Mutating a minibinder against a DUF3592 domain-containing protein

The binder covers a surface with two parts: a largely nonpolar helical face, and neighbouring strands and loops that mix nonpolar and basic side chains. The target is a DUF3592 domain-containing protein from Chitinophagaceae, and the 71-residue minibinder meets it mainly through two helices.

Target sequence: MQDKAINKYIKYILFGGILLGITYMFFTGRIMSEKLKEKGVYKLGIISDIRNGKNGALHTCNYIYHGESFTTKFTAAGLGLQKGNLIFINFLPSDPKVCNPLYEIKVPPCLTIESSPEEGWKKLPPDTCR

Starting binder: NPPPSSDFQFFYNQARVILAELQDIIDDLEDYIEQNDDDDDDDDDLLLLRILRYFYYYFKSFIQFFYRIFQ

Computed backbone of the complex, before any changes:
Amino acid sequence: MQDKAINKYIKYILFGGILLGITYMFFTGRIMSEKLKEKGVYKLGIISDIRNGKNGALHTCNYIYHGESFTTKFTAAGLGLQKGNLIFINFLPSDPKVCNPLYEIKVPPCLTIESSPEEGWKKLPPDTCR
Amino acid sequence: NPPPSSDFQFFYNQARVILAELQDIIDDLEDYIEQNDDDDDDDDDLLLLRILRYFYYYFKSFIQFFYRIFQ
Repeated sequence: MQDKAINKYIKYILFGGILLGITYMFFTGRIMSEKLKEKGVYKLGIISDIRNGKNGALHTCNYIYHGESFTTKFTAAGLGLQKGNLIFINFLPSDPKVCNPLYEIKVPPCLTIESSPEEGWKKLPPDTCR
Repeated sequence: NPPPSSDFQFFYNQARVILAELQDIIDDLEDYIEQNDDDDDDDDDLLLLRILRYFYYYFKSFIQFFYRIFQ
């Protein structure tokens, strides 16, 4: 089954395809980031799964907006997060699958998933846990 | 170190998630091939593994390049 010609074409096609795909991801990501800055809201999401791997831990986080469930993922190491922990999610109300998980911001300990307003916060809530 | 909240953060997070999921797929395929030593199955599985490895290395290289430029 050794076919050097097939391997050559595979490399060529993959190189070009990946370059185009990454370029597309980069420019669409900039557009989505601008929309999040202008119109994004904040809600709490719950870590539902953590899968350890060679490139760090892949976290899965769930959040709810207007009765619909959404999922986002992120990779990070050394956060000490566990299943059931809360993180802030910055997302677009018009298209909530467009989001940034804000896993580096500490969630005040008195907050629960029910603490998030139905429409979300326009700015991150202050720590009011007294 | 992730970059600060910026135009690059959305792209970078998506890219890192894709790399993590692709690594998992490659690892699963490698384990499957190790458990099966049938020559006919090995030929097709080895081609798939080779394709996924090329995709992984090129994708990772481009992401690292973009990270260094837009850091």

All structures and outcomes described here are computed predictions, unverified by measurement. Each design is made from the best one so far, called the reference, and compared with it. Residues belong to the binder unless labelled as the target's.

Design 1. Next to the reference, the Y58W variant is predicted to bind equally well. On helix 2, Y58 lies against target L14, F15 and I18, whereas tryptophan keeps only target I18. The broader contact of tyrosine therefore seems dispensable, but the reference is unchanged.

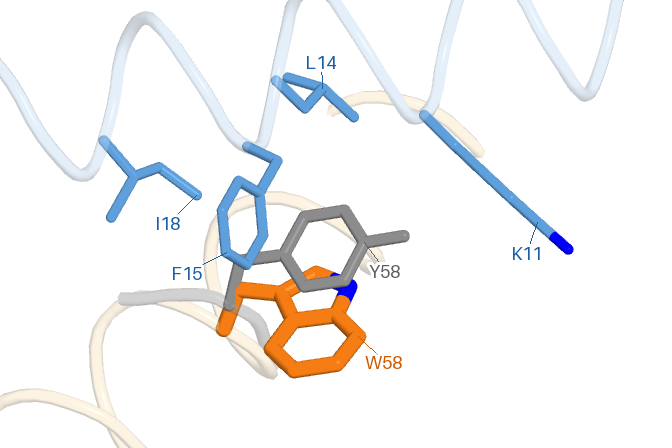
Y58W is shown with the old side chain in gray, the new one in orange, and target K11, L14, F15 and I18 in blue. The close-ups each come from a single predicted structure, whose polar contacts are dashed; some don't hold up in repeat predictions, and the text doesn't count them.

Design 2. Introducing R16L and F59Y keeps the predicted affinity about the same. Leucine on helix 1 gives up the hydrogen bonds from R16 to target T75. On helix 2, tyrosine retains the ring's contacts with target I18 and I22 but loses target M25. Neither mutation is carried forward.

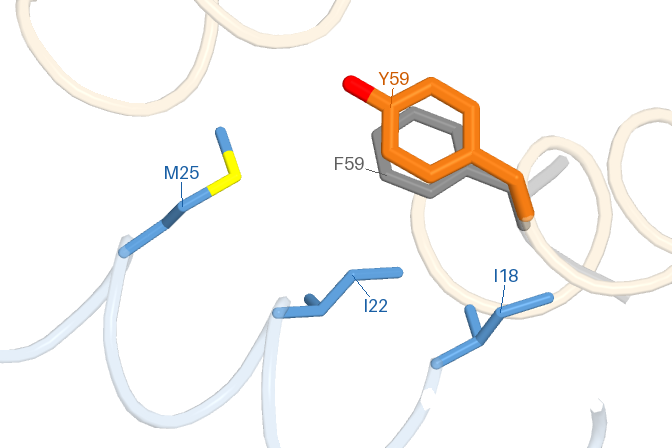
F59Y is shown with target I18, I22 and M25.

Design 3. The mutations are E21Q and F59I, and the predicted outcome is a decline in binding. Glutamine on helix 1 removes a salt bridge to target K73, while isoleucine only grazes target I18 and leaves target I22 and M25. Either loss could be responsible, and the pair is discarded.

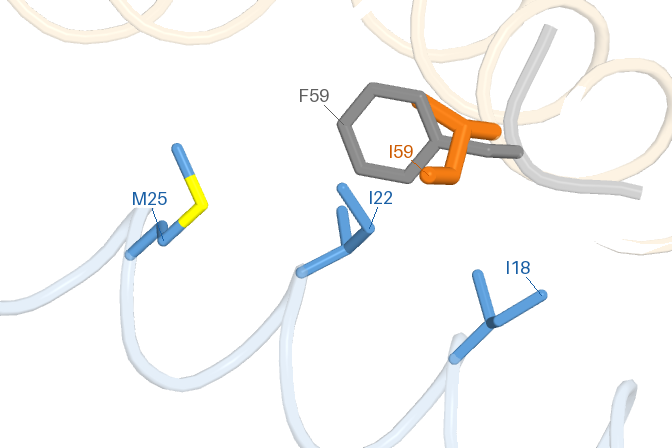
F59I is shown with target I18, I22 and M25.

Design 4. The D28S variant is expected to bind about as tightly as the reference. D28, on helix 1, only brushes target R51, so little seems to be lost when serine makes no lasting contact. The reference stands.

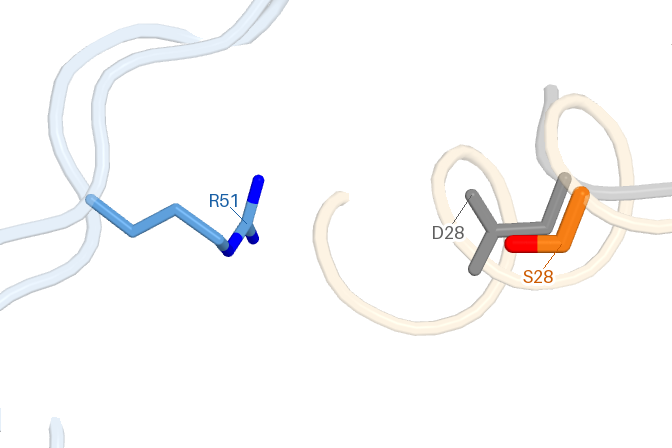
D28S is shown with target R51.

Design 5. Next to the reference, the variant with F11I and E21R binds worse in the model and is set aside. On helix 1, isoleucine keeps target F26 and gains target G29, but loses target I22 and M25. Arginine replaces the salt bridge to target K73 with neighbouring positive charges. Poorer packing and repulsion may both contribute.

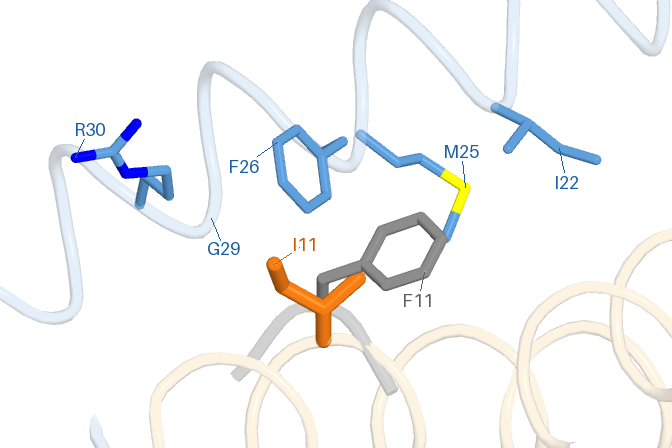
F11I is shown with target I22, M25, F26, G29 and R30.

Design 6. Introducing F11V and F70I lowers the predicted affinity. Valine touches target M25, F26 and G29 but no longer reaches target I22, and isoleucine in the C-terminal loop nearly loses target F26. Large rings may span this face better than branched side chains, though the effects cannot be separated. Both phenylalanines stay.

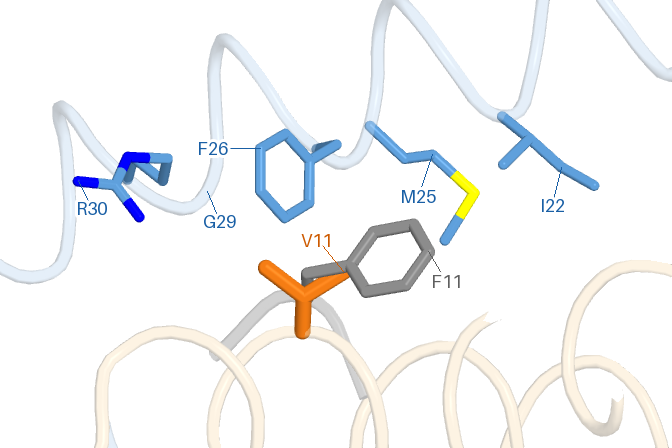
F11V is shown with target I22, M25, F26, G29 and R30.

Design 7. The binder receives V17A and R50W, and computed binding declines. V17, on helix 1, nestles against target L58, K73 and F74, of which alanine reaches only the lysine. On helix 2, tryptophan trades a hydrogen bond to target N7 for packing against target K11. An underfilled strand patch is one plausible cause, and neither mutation is kept.

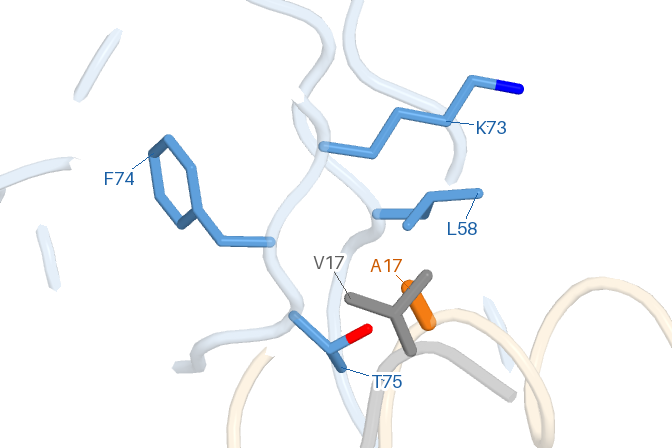
V17A is shown with target L58, K73, F74 and T75.

Design 8. The variant with I18F and F70A is predicted to bind less tightly than the reference. Despite its size, phenylalanine on helix 1 loses the contact that binder I18 makes with target M25, and alanine loses the contact of F70 with target F26. Either missing nonpolar contact could matter, and both mutations are dropped.

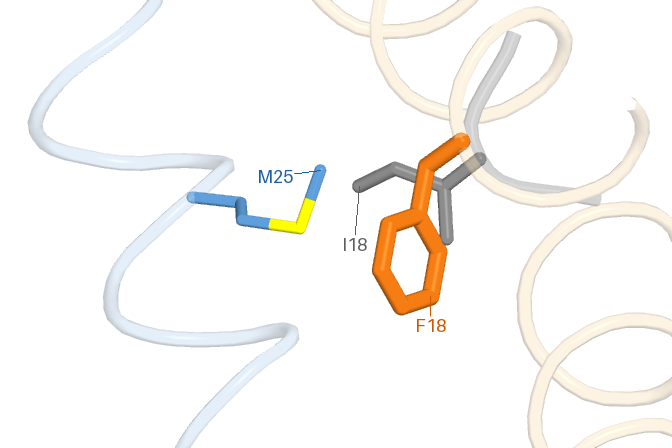
Binder mutation I18F is shown with target M25.

Design 9. Next to the reference, the variant with Y54M and Y58L is modelled to bind equally well. On helix 2, methionine preserves the packing of Y54 against target K11 and L14, while leucine keeps only target I18. Neither position appears to require a ring, but the reference remains as it is.

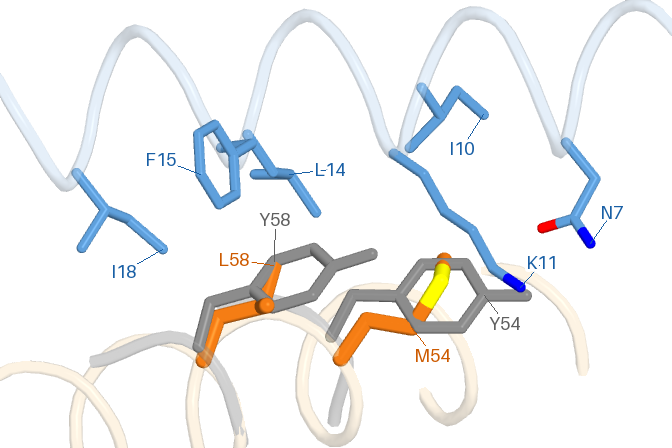
Y54M and Y58L are shown with target N7, I10, K11, L14, F15 and I18.

Design 10. Introducing V17D and Y58F sharply lowers the predicted affinity, and the design is discarded. The binder cannot be placed reliably on the target, so there are no new contacts to interpret. Y58F only removes a hydroxyl at a tolerant position, making aspartate the likelier cause: burying a charge beside target L58 and F74 should be costly.

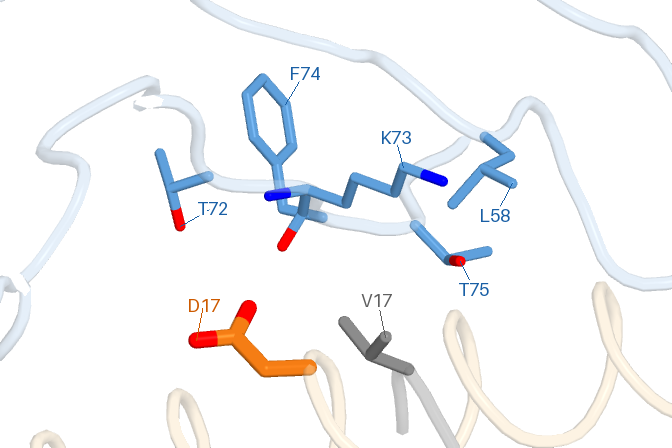
V17D is shown with target L58, T72, K73, F74 and T75.

Design 11. The mutation is S6L, and the prediction is essentially no change in binding. Serine and leucine alike only skim target S33 from the N-terminal loop, so the added nonpolar bulk probably finds little to cover. The reference is retained.

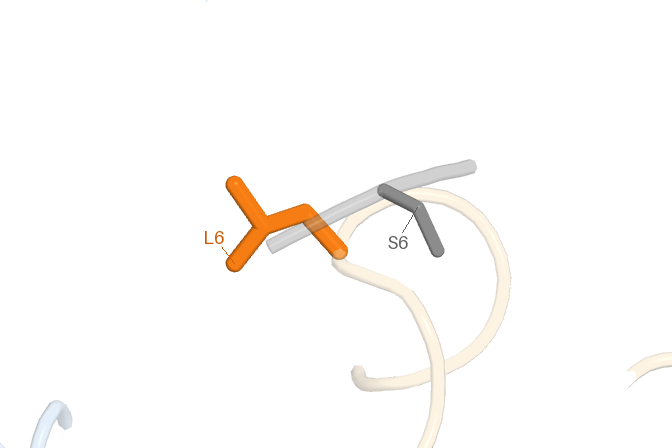
S6L is shown with no target residue near enough to draw.

Design 12. The V17T variant is expected to bind less tightly than the reference. Threonine resembles valine in shape but replaces a methyl group with a hydroxyl, and packing against target L58, K73 and F74 fades to marginal contact. This single mutation suggests that position 17 needs a nonpolar surface, consistent with designs 7 and 10. Valine stays.

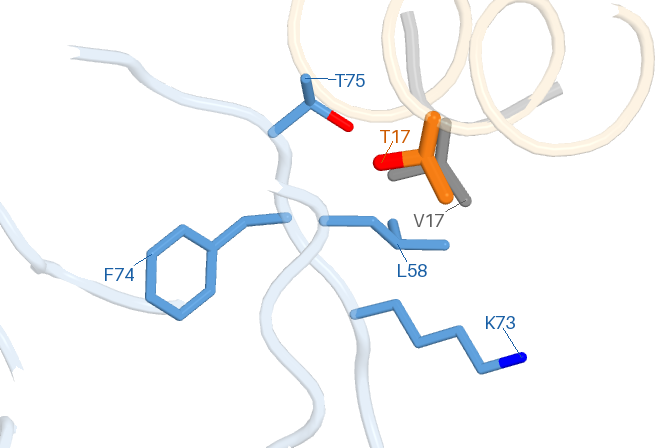
V17T is shown with target L58, K73, F74 and T75.

Design 13. Next to the reference, the F10L variant is predicted to bind equally well. F10, on helix 1, lies among target G29, M32, L36, V98, C99 and N100, while leucine keeps only target M32 and N100. The contacts do not explain why this costs so little. The starting binder remains the reference.

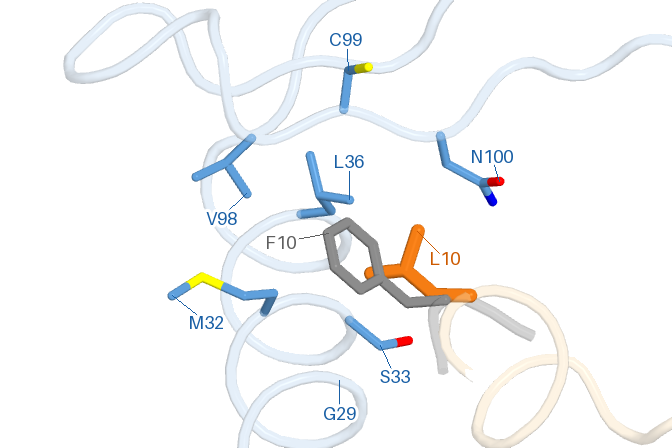
F10L is shown with target G29, M32, L36, V98, C99 and N100.

Design 14. Introducing F62L raises the predicted affinity. From helix 2, leucine meets target F15, I18, L19 and I22, just as phenylalanine does. Elsewhere, F55 gains contact with target L14, while D7 and R50 lose hydrogen bonds. The contacts offer no clear explanation, although a smaller side chain may let the helices fit together more comfortably. This design becomes the reference.

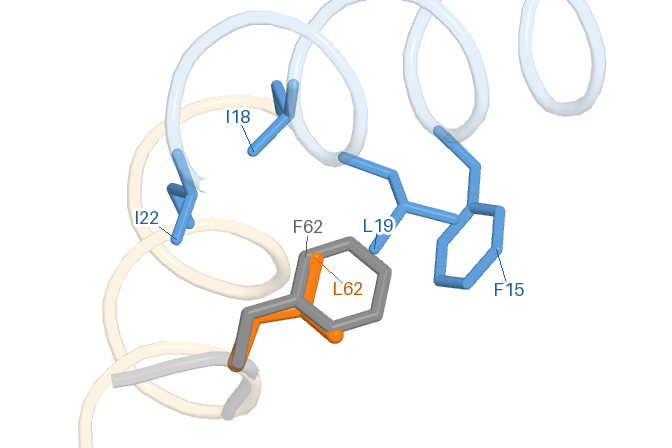
F62L is shown with target F15, I18, L19 and I22.

Design 15. The binder receives D7P and F10Y, and computed binding improves. In the reference, loop residue D7 forms salt bridges with target R30 and K37 but sits near the like charge of target E34. Proline instead rests against target R30 and makes a backbone hydrogen bond to target S33. Tyrosine keeps target M32, V98 and C99, exchanging target G29 and L36 for target N100. Nearby, F8, Q9 and N13 gain packing contacts. A stiffer loop, relieved repulsion or the repositioned ring could each help, and both mutations enter the reference.

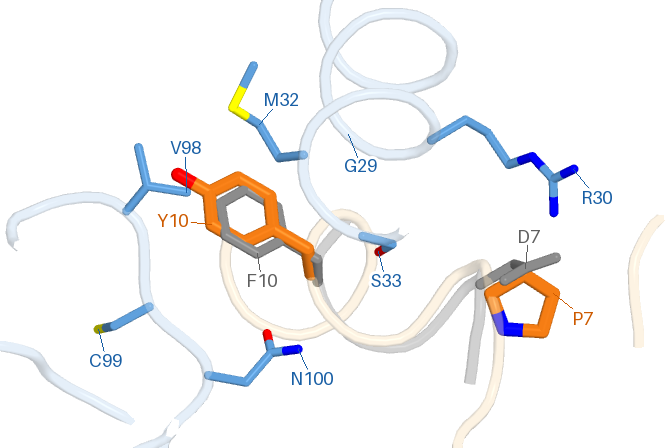
D7P and F10Y are shown with target R30, M32, S33, V98, C99 and N100.

Design 16. The variant with Y10L and L62Q is predicted to bind far less tightly than the reference. L10 loses target V98 and C99, and Q62 retains only target I22 from its nonpolar patch. Since leucine at position 10 is tolerated in design 13, the polar glutamine is the stronger suspect, although the background now differs. Neither mutation is kept.

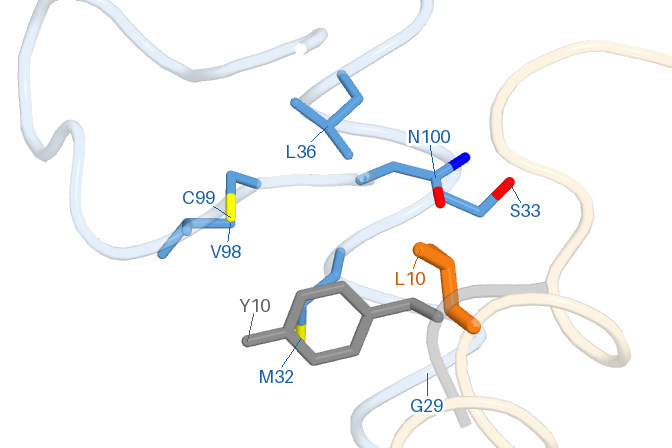
Y10L is shown with target M32, S33, V98, C99 and N100.

Design 17. Next to the reference, the variant with D24E and Y58V binds better in the model. On helix 1, the longer glutamate preserves the salt bridge to target R51 but no longer packs against it. Valine keeps target F15 and I18 and releases target L14. Better salt-bridge geometry or a more compact fit might explain the gain, but the contacts do not decide between them. Both mutations are carried forward.

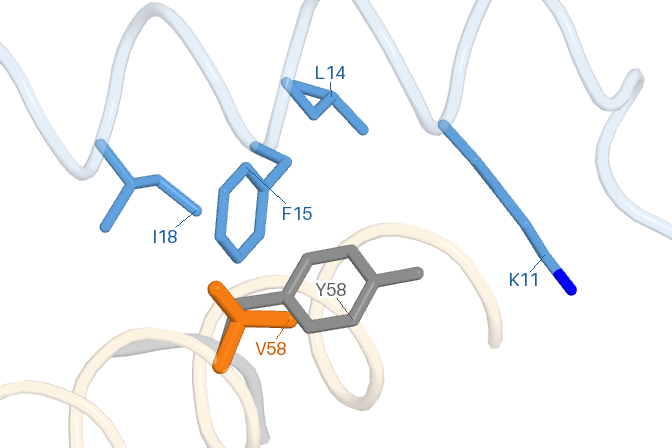
Y58V is shown with target K11, L14, F15 and I18.

Design 17 is the best overall. It combines D7P, F10Y, D24E, Y58V and F62L, has a confidently modelled interface, and is predicted to bind far better than the starting binder.

Final binder: NPPPSSPFQYFYNQARVILAELQEIIDDLEDYIEQNDDDDDDDDDLLLLRILRYFYYVFKSLIQFFYRIFQ

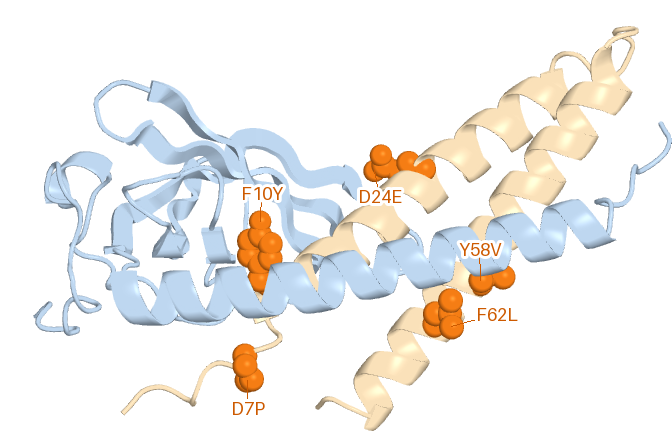
The final complex is shown with the target in pale blue, the binder in pale orange, and the side chains that differ from the start as orange spheres.

On the target's helical face, the predictions favor nonpolar cover of the appropriate size. The rings of F11, F59, F66 and F70 gather around target I22, M25 and F26, while leucine is preferred to phenylalanine at position 62, and position 58 accepts side chains from valine to tryptophan. Near target M32 and S33, P7 and Y10 are favored as a pair.

On the target's strands and loops, the predictions favor nonpolar valine at position 17, and the best design places acidic E21, E24 and D27 opposite target K73, R51 and K54, respectively. The clearest thing to avoid is polarity at position 17. Paired mutations also caution, less conclusively, against polarity at 62, smaller side chains at 11, 17, 59 and 70, extra bulk at 18, and loss of the negative charge at 21.